# A nanobody against a Pseudonocardia STAS domain protein

The target was a STAS domain-containing protein from Pseudonocardia, possibly a single domain of it: MTNPQGCRLEIEVGERTLVRLSGELDAPDTRSARKLLTAYIRAGTTIVVDLAGVTRVDPSGLAALVDLHELARQQDSRLVVVTGEGGGPAHRALEAAGLTGTVDVRQVLMDG

The starting nanobody was: QVQLVESGGGLVQAGDSLRLSCAASGRTSSIHVVAWFRQAPGKEREFVAAIELKLGILYYADSVRGRFTISKDNAKNTVNLRMNSLKSEDTAIYYCAAALSVGPPEVVLPGEYDYWGQGTQVTVSS

Residues are numbered sequentially along each chain, not by an antibody scheme. The site combined a stretch of target strand, R8 to V13, with a helix face bearing S32, K35, L36, A39 and Y40. The binder's CDR2 and adjoining framework ran along the strand, with L58, Y60 and D62 making backbone hydrogen bonds, while its CDR3 prolines P104 and P105 rested on the helix.

All structures and binding outcomes here were computed, not measured. A script chose the mutations, and each variant was built on and compared with the running best, initially the starting design.

## CDR2 on the strand, CDR3 on the helix

The first variant was L58F+P104L. Binder L58 lay against target E10 and shared backbone hydrogen bonds with target L9 and I11, while P104 touched target A39 and Y40. The result was a large predicted loss. The model could not place the binder reliably, so no new contacts could be read and neither mutation could be singled out.

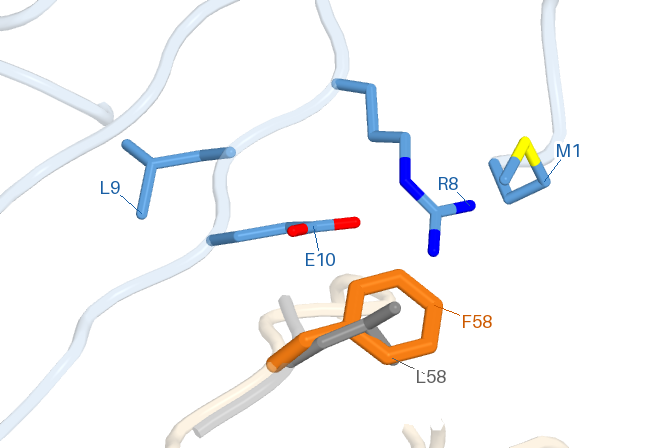
L58F near target R8, L9 and E10, with the old side chain gray, the new one orange and target residues blue. These views use one predicted model apiece and draw its polar contacts as dashes; the discussion ignores those that don't recur across predictions.

G56R+L58F paired the same strand mutation with one at binder G56, which only grazed target L9. This variant was more likely to bind, by the model, and became the running best. F58 kept the backbone bonds and spread across target R8 and E10. R56 added a backbone bond to target L9 and leaned on R8, despite their like charges. An aromatic ring can cover the aliphatic stems of charged residues, which may have helped, though the credit belonged to the pair.

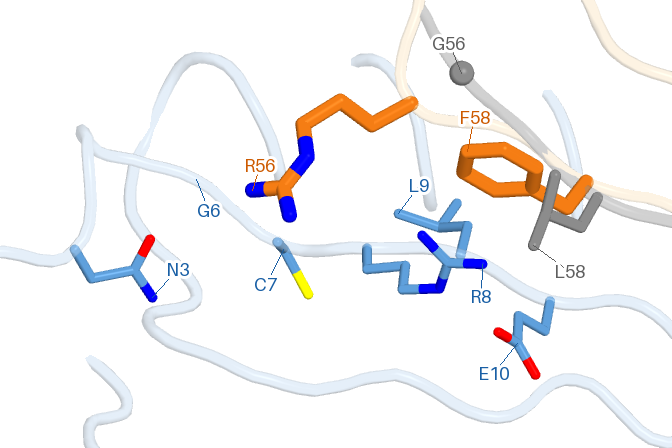
G56R and L58F beside target R8, L9 and E10.

## CDR1 and the CDR3 prolines

In V33A+P104L, the CDR1 valine had no lasting target contact, while P104 now touched target L36, A39 and Y40. The predicted effect was neutral, and the running best stood. A33 stayed off the target, and L104 traded target Y40 for K35. Binder L55, I57 and P105 picked up contacts, but R56 lost its hold on the strand, so the changes may have cancelled.

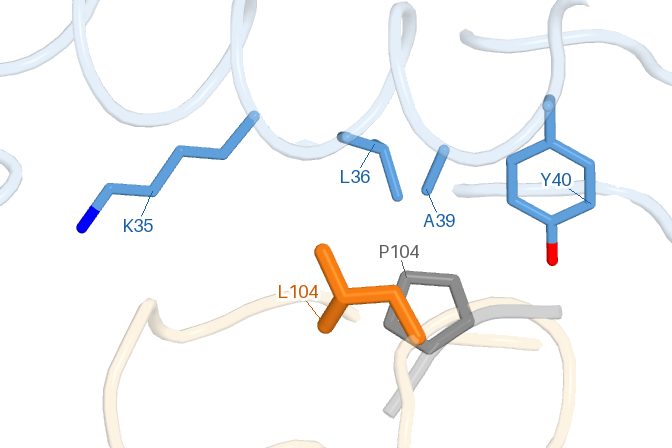
P104L beside target K35, L36, A39 and Y40.

V33A+P105G combined that CDR1 mutation with removal of the proline resting on target Y40. It was expected to hurt badly. G105 only brushed target A39 and Y40, and binder P104 lost its side-chain contact with both, although it gained a backbone hydrogen bond to Y40. The loop seemed to be left with little grip on the helix.

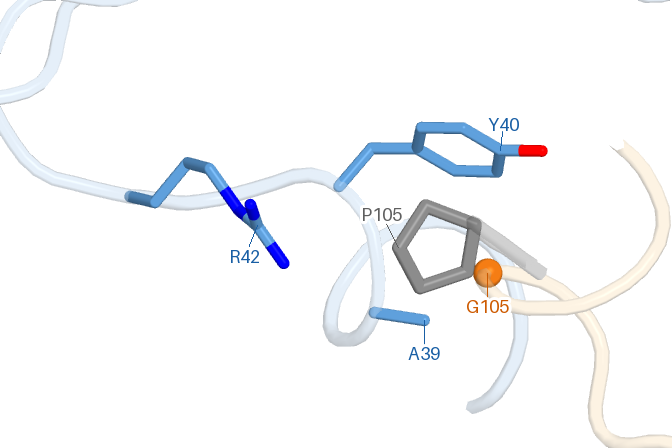
P105G near target A39, Y40 and R42.

P104L+P105G replaced both prolines, which together covered target L36, A39 and Y40. Here there was a predicted gain, and the pair joined the running best. L104 settled against target K35 and L36 with a backbone bond to Y40, G105 hardly touched the helix, and R56 loosened from the strand. Neither mutation had helped alongside V33A, so they plausibly worked together, with flexible glycine letting the leucine seat its nonpolar side chain.

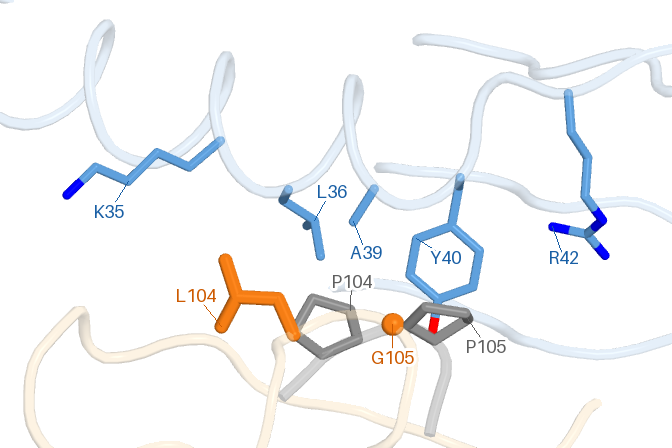
P104L and P105G against target K35, L36, A39 and Y40.

## CDR3 and its CDR2 neighbours

E106G+L109N altered CDR3 residues that had no consistent contact with the target. The predicted effect was strongly negative, and no dependable complex emerged. Direct contacts could not explain this, although these residues might have supported the loop's shape.

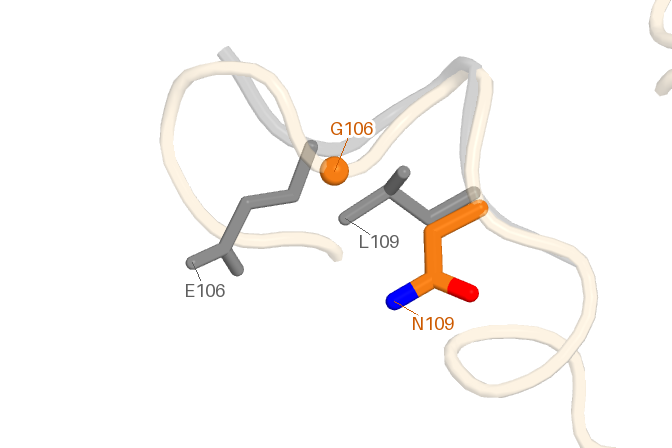
E106G and L109N laid onto the earlier design's pose, with no target residue close enough to draw.

F58W+G105F enlarged both the ring over target R8 and E10 and the glycine skimming target A39 and Y40. By the model, this variant was far less likely to bind. Its placement was too uncertain to interpret. Crowding at either position was possible, as was a loss of backbone freedom at 105.

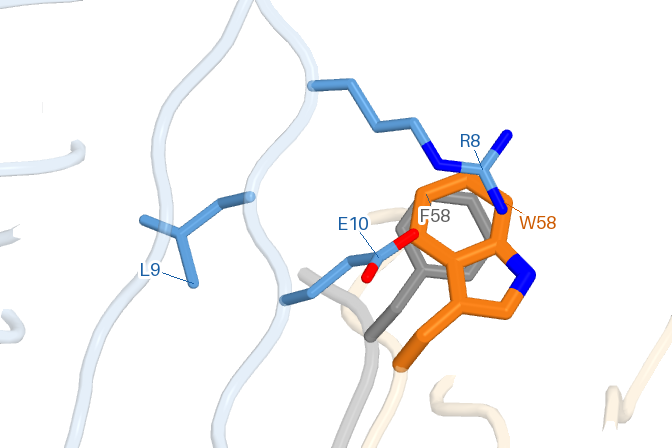
F58W beside target R8, L9 and E10.

Next came L55F+G105L. Binder L55 sat at the fringe of target S32 and K35, and G105 at the fringe of target A39 and Y40. A large predicted loss followed, again without a trustworthy pose. Both mutations added nonpolar bulk, but light contact with the helix did not necessarily mean there was room to fill.

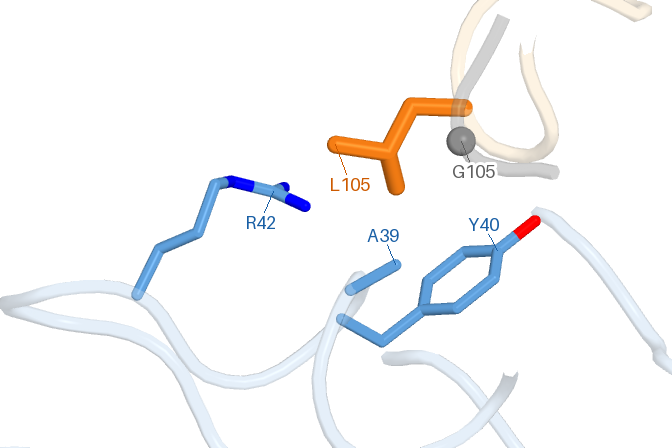
G105L near target A39, Y40 and R42.

V33A+G103D changed a CDR1 and a CDR3 residue, neither in regular contact with the target. The pair was expected to help and was carried into the running best. Both new side chains remained off the target. Elsewhere, binder L55 closed on target S32 and D62 on target G14, while L104 lost its backbone bond to target Y40. An indirect effect on loop shape was conceivable, but the contacts gave no clear cause.

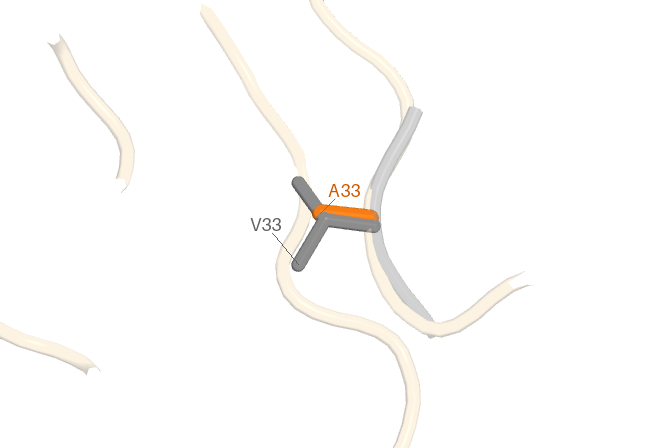
V33A, with no target residue close enough to draw.

F58Q+G105L replaced the ring covering target R8 and E10 and the glycine near target A39 and Y40. The model made binding much less likely and found no convincing arrangement of the two proteins. Glutamine offered less flat surface than phenylalanine, but G105L had already appeared in a large predicted loss and might have been sufficient alone.

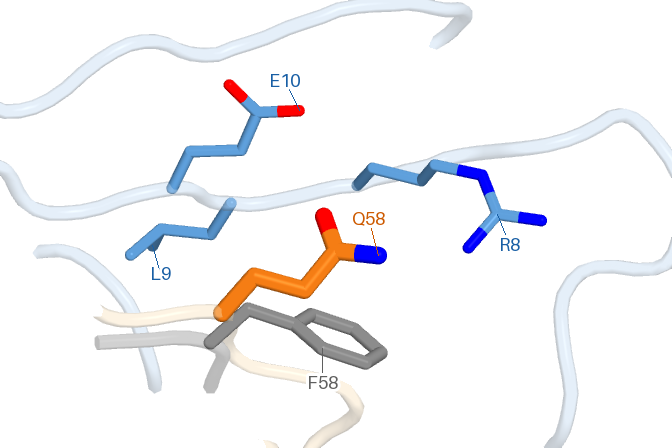
F58Q beside target R8, L9 and E10.

## The helix face

L55P+G105R acted on both ends of the helix patch, where binder L55 now touched target S32 and K35, and G105 lay loosely by target A39 and Y40. The predicted effect was sharply negative. P55 kept only the S32 contact. R105 pressed against target A39 and Y40 and hydrogen-bonded to the A39 backbone, but also approached the positively charged target R42. Repulsion, lost glycine flexibility or a proline constraining CDR2 could have outweighed the new contacts.

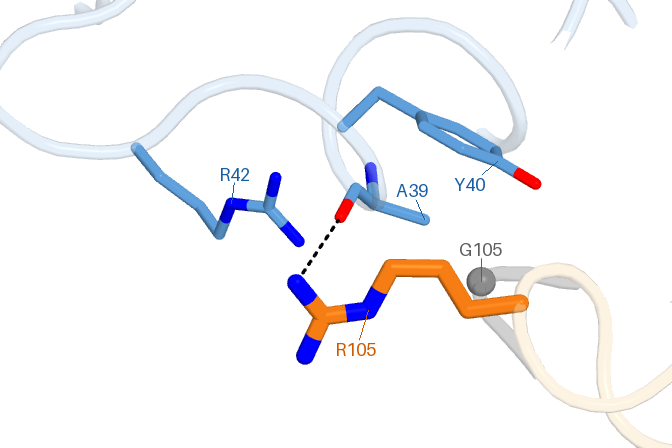
G105R beside target A39, Y40 and R42.

L104W+G105I added bulk to the leucine on target K35 and L36 and to the glycine beside it. This was expected to hurt considerably. W104 extended to target A39 and made a backbone bond to Y40, while I105 lay against both. Across the interface, binder I57 reached target I11, but D62 slipped from target G14. Broader helix coverage may have come at the cost of loop strain or a shifted pose.

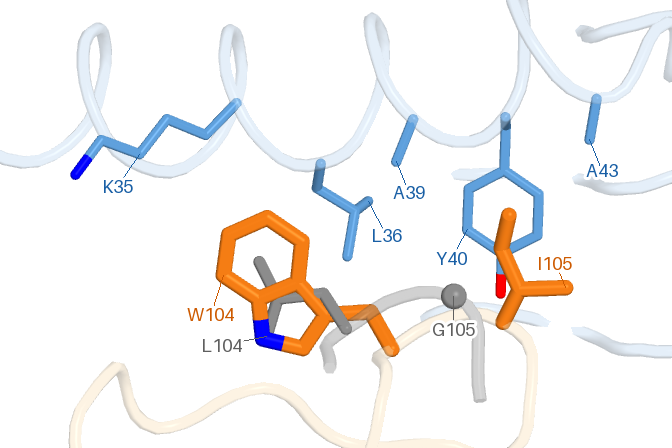
L104W and G105I against target K35, L36, A39 and Y40.

In Y59I+G105N, the tyrosine had rested on target I11, and the glycine had scarcely met target A39 and Y40. The outcome was a heavy predicted loss. I59 touched target I11 and V13, N105 touched target A39 and Y40, and L104 regained its backbone bond. The contacts did not account for the decline, though it fitted the pattern of other replacements of G105.

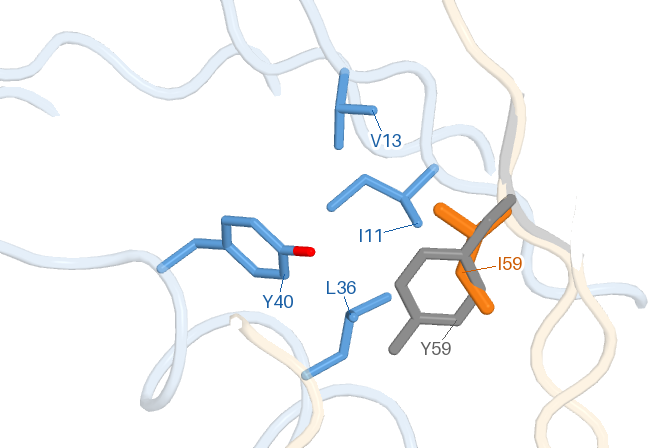
Y59I among target I11, V13, L36 and Y40.

## The seam between strand and helix

L55S+I57V shortened binder L55, which touched target S32 and K35, and binder I57, which bridged target L9 and L36. The variant was much less likely to bind, according to the model. S55 left the helix and merely grazed target T2, while V57 kept L9 but lost L36. R56 and L104 recovered backbone bonds, yet these apparently could not make up for the lost nonpolar contact with the helix.

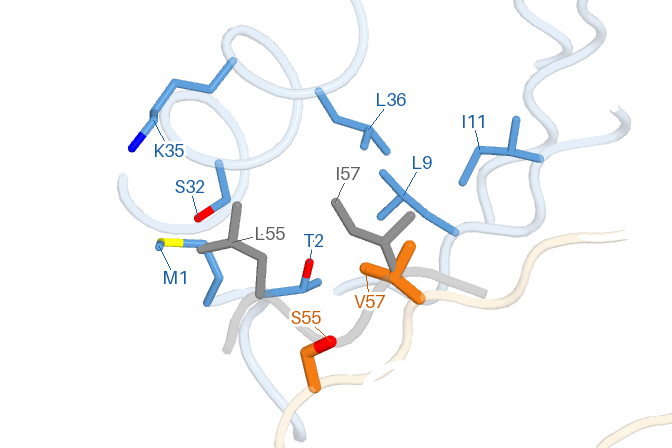
L55S and I57V near target L9, S32, K35 and L36.

I57R+Y59V changed the CDR2 residues lying on target L9 and L36 and on target I11, respectively. The predicted loss was large, and the model gave no reliable pose. Placing a charge among leucines was probably costly, and valine would have covered less than tyrosine, but their effects could not be separated.

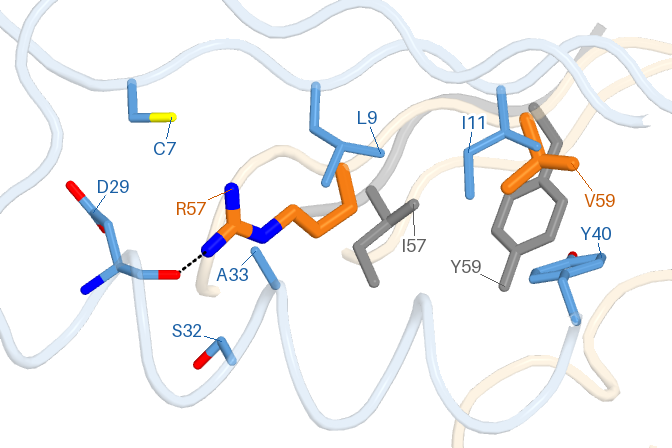
I57R and Y59V near target L9, I11, S32 and Y40.

V34I+L104P altered a CDR1 residue with no regular target contact and restored proline where leucine touched target K35 and L36. Its predicted effect was markedly negative. I34 stayed off the target, and P104 kept both contacts while adding a backbone bond to target Y40. Binder R56 returned to the strand, and L55 lost target S32. These shifts explained little, but proline followed by glycine had also fared poorly in V33A+P105G, suggesting that G105 suited a leucine neighbour better.

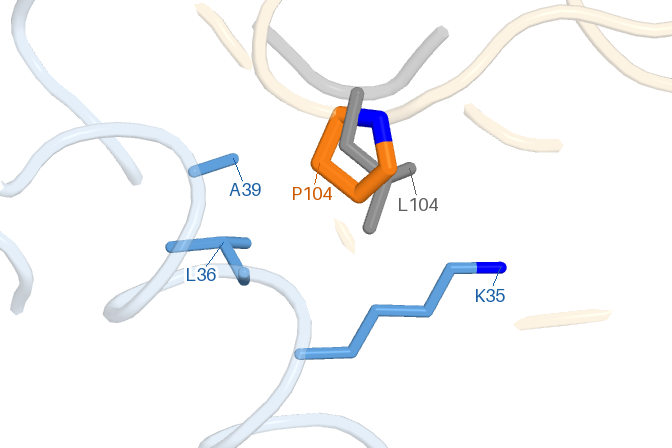
L104P beside target K35, L36 and A39.

## What the target wants from a binder

The best design overall carried V33A+G56R+L58F+G103D+P104L+P105G. It had a confidently modelled interface and was far more likely to bind than the start, by the model. Its sequence was: QVQLVESGGGLVQAGDSLRLSCAASGRTSSIHAVAWFRQAPGKEREFVAAIELKLRIFYYADSVRGRFTISKDNAKNTVNLRMNSLKSEDTAIYYCAAALSVDLGEVVLPGEYDYWGQGTQVTVSS

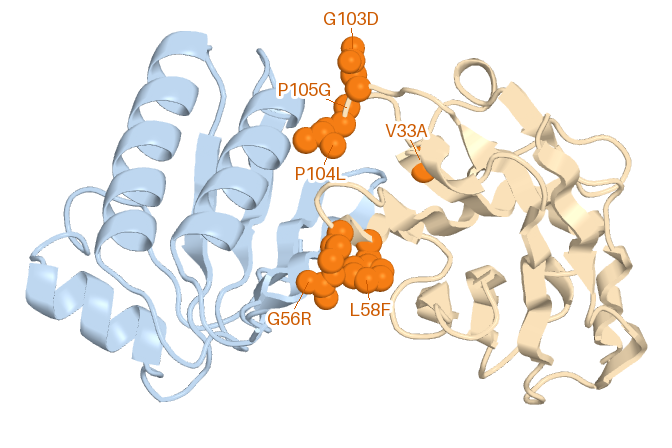
The whole final complex, with the target pale blue, the binder pale orange and the side chains that differ from the start as orange spheres.

The predictions favored a binder that paired with the target's strand while laying nonpolar side chains on its helix. Binder F58, Y60 and D62 supplied backbone bonds to target L9, I11 and V13. Binder R65 formed a salt bridge with target E12, and V108 touched target V13. Of these, only position 58 was varied, and there the best design had phenylalanine, accompanied by arginine at 56.

Toward the helix, the predictions favored leucine at binder position 55 against target S32 and K35, isoleucine at 57 between target L9 and L36, and tyrosine at 59 on target I11. In CDR3 they favored leucine at 104 followed by glycine at 105, with A33 and D103 as an apparently indirect contribution.

They argued against shrinking or charging the nonpolar CDR2 residues, disturbing E106 and L109 together, or placing proline directly before G105. Every variant that replaced G105 brought a large predicted loss, even when contacts were added. Because mutations always came in pairs, these preferences were better supported as combinations than as rules for single residues.